Client: The target is a bacterial DUF4303 domain-containing protein.

Target sequence: MDFQVLQLKIEAAARAAFEQVRNKYAGQSFCGYALYSDSDAITVCPAVNSTDHLNKMIAGDPDDAIYYRWSPGEWDHEFEGAECFKDISNLLYNEVMSMQSAERHRDYKEKVYECCVAALESLKKEGFFSDMSESGVLVFTVSDDTNALECDWIARLNRNELAQEFQNWIGG

Starting nanobody sequence: QLQLVESGGGLVQAGGSMRLSCAASGSIAFYAMGWHRQAPGKQRELVAAIVGGLEVYDDSVKGRFTISRDNTKNTVYLQMNSLKVEDTAVYYCARSVSLLQEPEYWGQGTQVTVSS

Modelled complex:
């Protein structure tokens, strides 16, 4: 698999997905954008969080404010725009189903996850997320798997103060 | 603890259609959701699964069944068309962290009976 080409495909899909949400919900303020994958790296999916939704969740459960900020599964526009990733997910599924080695699968997963983070970094550098709220976060995550890689990804995608908030919350 | 509740099963004539629903008590967004079935005296088998935008189907149901989901309602659907007597089974909803891993959570099942 050509991972440079994959990264460009993910970048284009991530752009298209967020643009669909911006257009559908014109007038909303957004405070989060995420890509997420599964533990076998078969899919890539988007999520968007609105400021109003985050504030509503925090108001109902203020002790978990950081959880609601950093957990794309809790976001109001989770999975919206996912059709932009359908061809990518078909490509990833076919690649995984052709693999015969756990070592090759592990190396593949790391490269797919890196493509997702690098695509978000590229979009950030071009100013694509500049219309998000000042406390807006960028996230890449994998199903329920919280580890040192997730902390490193968040540190790459966010300014230091936000990344430190996540690290303190996770304990690591 | 996550609960999965199936509904929509019942009796239908061969050639007919039926839609199953599975309501989850928590998020399904990051997970592989699947429909499995168990016919009398048979082992439980995967029918269809969805993760992200990816849909996979057992060969016996391709072109006849469609899996879909609504993450805002935490609900998974199975549209079953052109039903055959051999589709008779208890249908179970399941959640897994991935398509390649065993489900962690199962529903109670809903009976689908296809009569000739």

Consultant: Every structure and binding effect discussed here is computed, not measured.

Client: What happens with the binder mutations F30→G in CDR1 and G52→A in CDR2?

Consultant: The modelled interface deteriorates, so the starting design remains our baseline. F30 rests against target Y36, P72, G73, T141 and S143, while G52 grazes target T43, C45 and F79. The mutant cannot be placed reliably on the target, and neither mutation can be blamed alone.

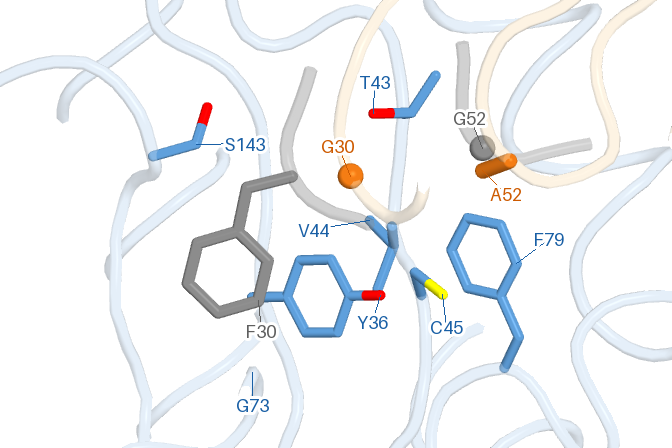
F30→G and G52→A near target Y36, C45 and F79, with old side chains gray, new ones orange and target residues blue. Each close-up shows one of several predicted models, with close polar atoms joined by dashes; the text follows the consensus of the predictions, so the two can differ.

Client: What about A29→S in CDR1?

Consultant: Predicted binding is about the same. Alanine sits against target E78, whereas serine only brushes it, Y36 and G73. Binder L100 gains a backbone hydrogen bond to target D40, without a net benefit.

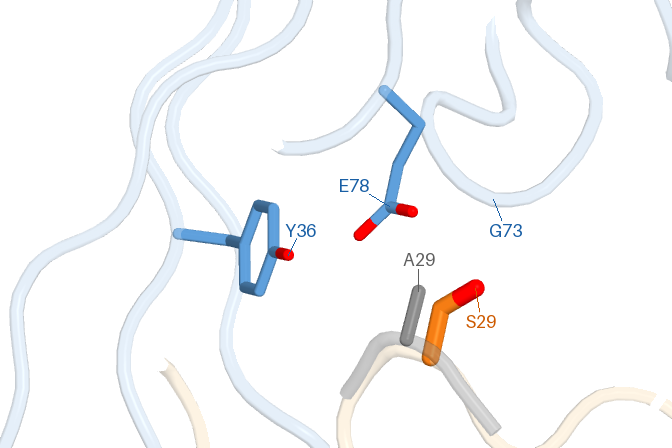
A29→S beside target Y36, G73 and E78.

Client: And F30→Q?

Consultant: The modelled interface holds steady, and the baseline stays. Glutamine keeps the contact with target Y36 and trades the ring's other packing for a backbone hydrogen bond to S143. Binder V97 gains contacts with target S39 and S143, which may compensate.

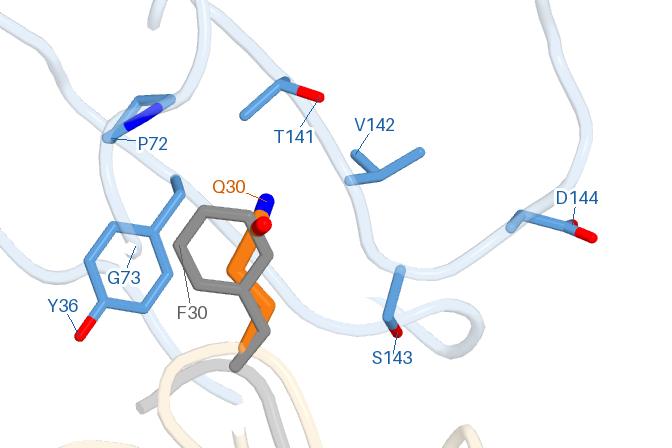
F30→Q near target Y36, P72 and S143.

Client: How does F30→N fare together with G52→V?

Consultant: This mutant is expected to be a weaker binder. Valine fits against target C45 and F79, but N30 leaves the target's Y36 patch and the binder shifts. Binder E55 gains a salt bridge to target K86, while framework N71 loses its hold on target E78. The two mutations' effects cannot be separated.

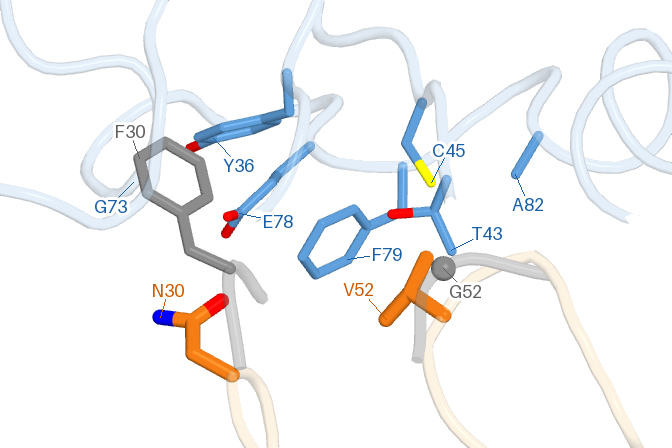
F30→N and G52→V with target Y36, C45, E78 and F79.

Client: What does G53→L do in CDR2?

Consultant: The modelled interface improves, making this the new baseline. Glycine hardly reaches the target, whereas leucine lies against target F79 and the helical residues A82 and E83, probably burying surface left uncovered before. Binder L99 loses target Y93, and binder V97 gains the same contacts it does with F30→Q.

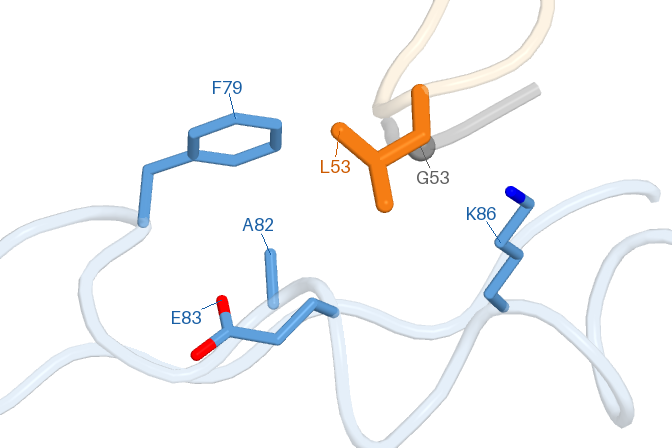
G53→L beside target F79, A82, E83 and K86.

Client: On that baseline, what about F30→R?

Consultant: Expected binding changes little, so F30 stays. Arginine still touches target Y36 and S143, and hydrogen-bonds to T141 and the V142 backbone. Those bonds may merely offset the packing lost at target P72 and G73.

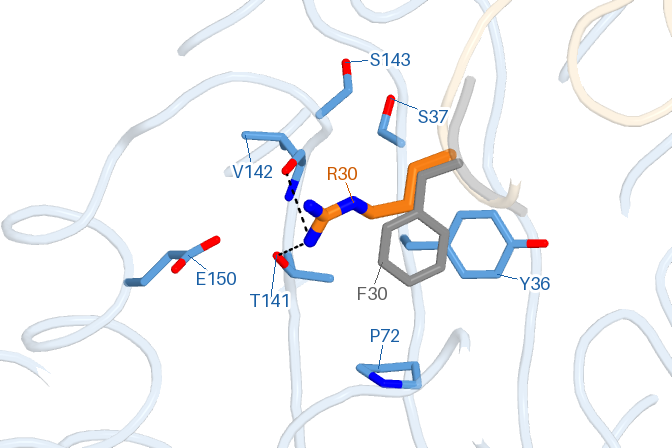
F30→R near target Y36, T141, V142 and S143.

Client: And L53→F?

Consultant: A weaker binder is predicted, and leucine is kept. The ring retains target A82 and E83 and reaches K86, but loses F79. That suggests contact with target F79 matters more than added bulk.

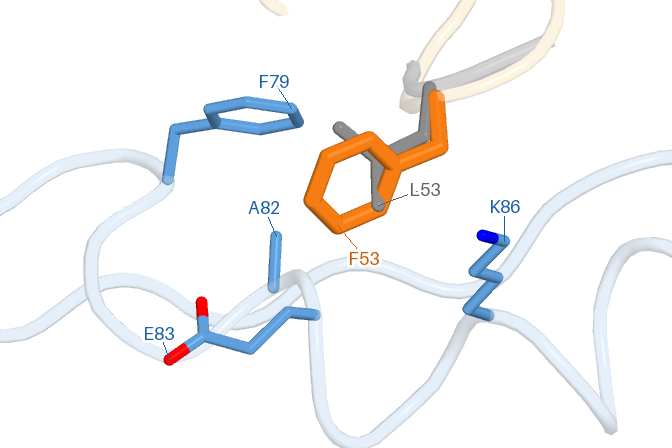
L53→F with target F79, A82, E83 and K86.

Client: Back in CDR1, what comes of A29→R?

Consultant: The modelled interface deteriorates. Although arginine could in principle pair with acidic target E78, it gives up alanine's contact there and hydrogen-bonds to the backbone of target G73. Binder V97 also loses its packing against target S143. The long side chain may fit poorly here.

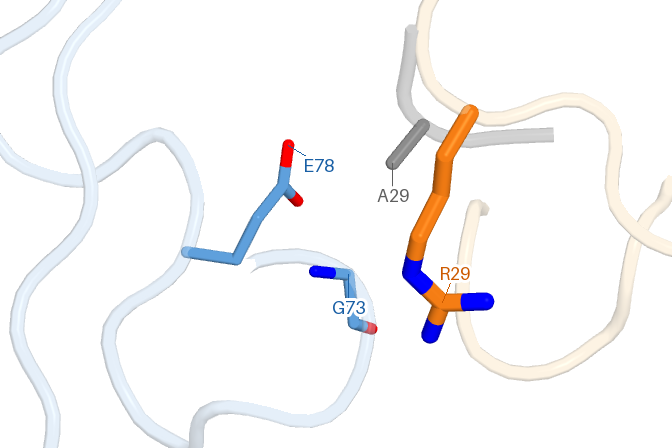
A29→R near target G73 and E78.

Client: How about A29→P?

Consultant: It is expected to bind about as well as the baseline, which keeps alanine. Both residues are compact and nonpolar and both rest on target E78, which probably explains the tie.

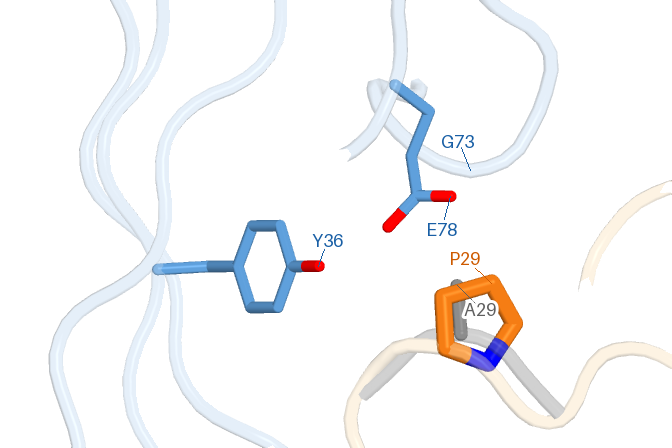
A29→P beside target Y36, G73 and E78.

Client: What is the effect of L54→I in CDR2?

Consultant: This mutant is expected to be a stronger binder and becomes the baseline. Leucine leans only on target Y93, while isoleucine also reaches T43 and S89. Branching nearer the backbone seems to fit better between this target loop and helix, even though binder L100 loses target I42.

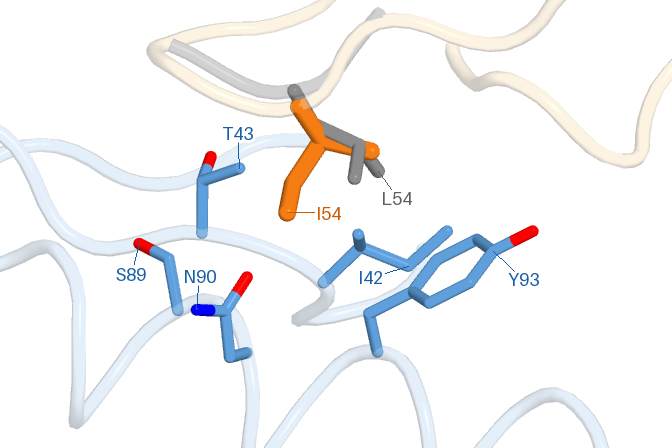
L54→I with target T43, S89 and Y93.

Client: In CDR3, what about V97→Q?

Consultant: The modelled interface is no better or worse, so valine remains. Valine touches target S39 and bonds to it backbone to backbone. Glutamine keeps a backbone bond there and adds hydrogen bonds to target S143 and D144, perhaps only repaying the cost of shedding water.

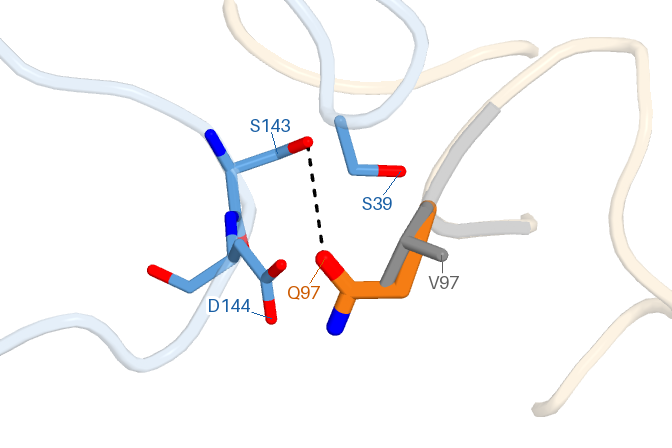
V97→Q near target S39, S143 and D144.

Client: And Y31→F in CDR1?

Consultant: Predicted binding is essentially unchanged, and tyrosine stays. It has no consistent target contact in the baseline, while phenylalanine meets target S143. Neither that contact nor the hydroxyl appears to count for much.

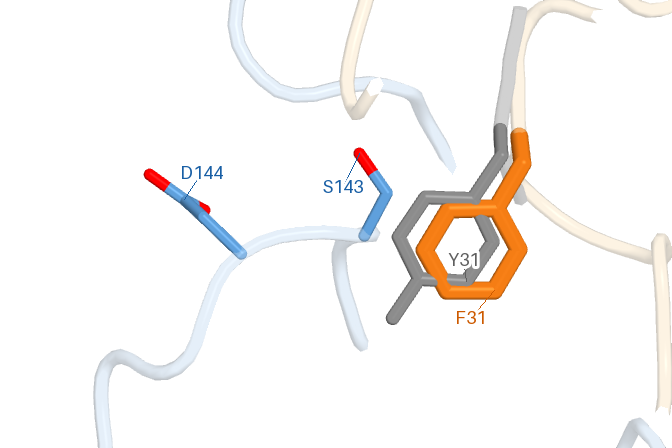
Y31→F beside target S143 and D144.

Client: What happens with S98→Q in CDR3?

Consultant: The modelled interface comes out level, leaving the baseline as it is. Like serine, glutamine hydrogen-bonds to target D40, and it also touches S39. Binder V97 loses its hold on target S39 and CDR1 contacts rearrange, so gains and losses may cancel.

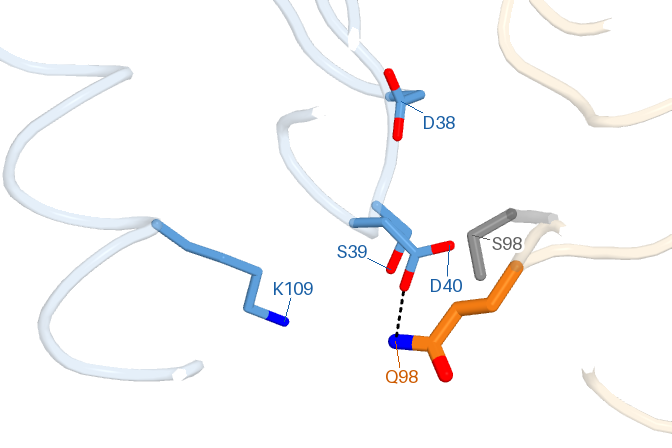
S98→Q near target D38, S39 and D40.

Client: How does L53→Y do when paired with L100→I in CDR3?

Consultant: The pair is expected to bind much like the baseline and is not carried forward. Tyrosine loses target K86 but, unlike phenylalanine, keeps F79, so a ring can be tolerated here, at least in this pairing. I100 keeps target D40 and loses M97, while binder Q101 moves its hydrogen bond from target S39 to D40.

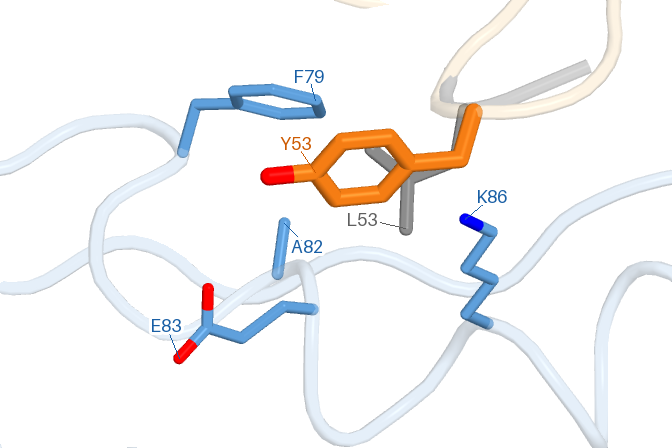
L53→Y with target F79, A82, E83 and K86.

Client: What about F30→H?

Consultant: No real change in binding is predicted, so the baseline stands. Histidine keeps target Y36, P72 and T141 and exchanges G73 for S143. Its flat, more polar ring apparently covers this patch about as well.

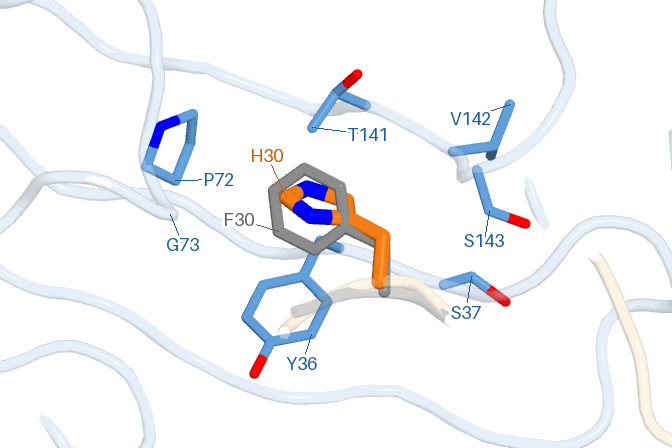
F30→H near target Y36, P72, T141 and S143.

Client: And F30→Q combined with S98→G?

Consultant: The modelled interface improves, and both mutations enter the baseline. Q30 lies against target Y36 and S143, giving up the ring's other contacts. G98 loses serine's hydrogen bond to target D40, but D40 now bonds to binder Q101 and the backbones of binder L99 and L100. Glycine may let the loop settle around that carboxylate. F30→Q alone is neutral on the starting design, but with no S98→G single mutant, the credit belongs to the pair.

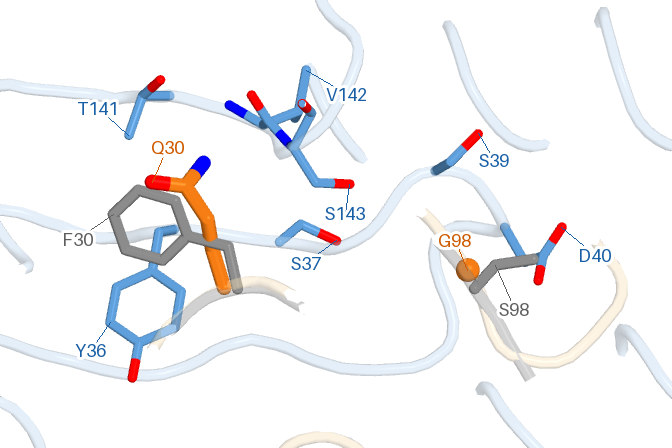
F30→Q and S98→G with target Y36, S39, D40 and S143.

Client: What does L99→I do in CDR3?

Consultant: Expected binding stays about the same, so leucine is retained. Either residue nestles against target I42 and Y93 and keeps the backbone bond to target D40, so branching seems unimportant here.

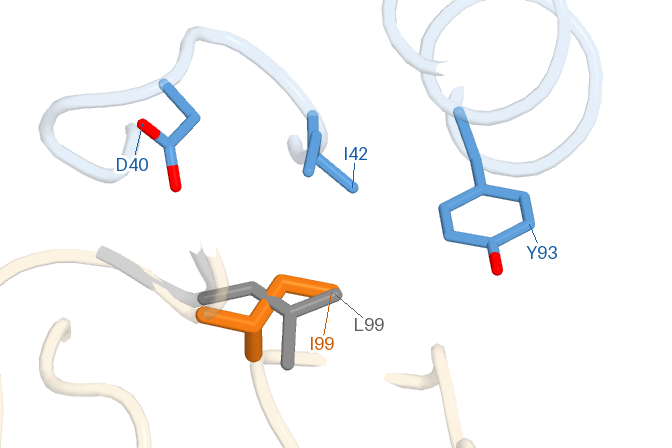
L99→I beside target D40, I42 and Y93.

Client: Which design ranks best overall?

Consultant: The one carrying F30→Q, G53→L, L54→I and S98→G. It is expected to be a far stronger binder than the starting design, and its interface is modelled with confidence.

Its sequence: QLQLVESGGGLVQAGGSMRLSCAASGSIAQYAMGWHRQAPGKQRELVAAIVGLIEVYDDSVKGRFTISRDNTKNTVYLQMNSLKVEDTAVYYCARSVGLLQEPEYWGQGTQVTVSS

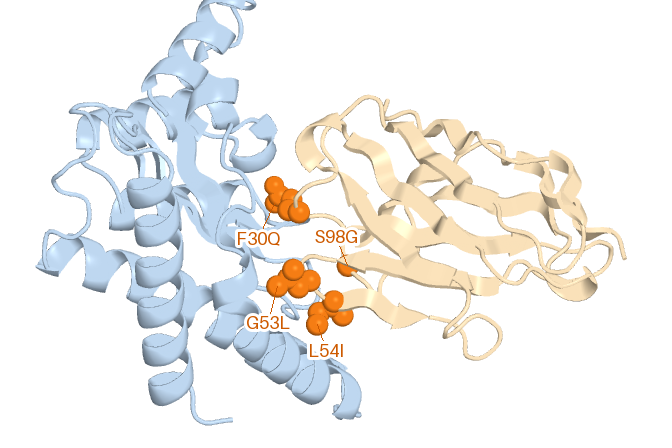
The whole final complex, with the target pale blue, the binder pale orange and the side chains that differ from the start as orange spheres.

Client: So what does this target want from a binder?

Consultant: The predictions favor hydrophobic packing from CDR2: leucine at 53 against target F79 and K86, and isoleucine at 54 against target I42, S89 and Y93. Binder V56 and L99 also cover target Y93, and binder V51 meets target D38 and T43.

In CDR3, they favor backbone hydrogen bonds, from binder V97 to target S39 and from binder L99 and L100 to target D40. That arrangement appears with glycine at 98, alongside glutamine at 30. Larger polar side chains at 97 or 98 bring no predicted gain.

In CDR1, they favor a compact residue at 29 near target E78, which framework N71 also holds. Position 30 accepts phenylalanine, histidine, arginine or glutamine, all of which reach target Y36.

The predictions argue against arginine at 29, against phenylalanine at 53, which loses target F79, and against shrinking binder residue 30 to glycine or asparagine while enlarging binder G52.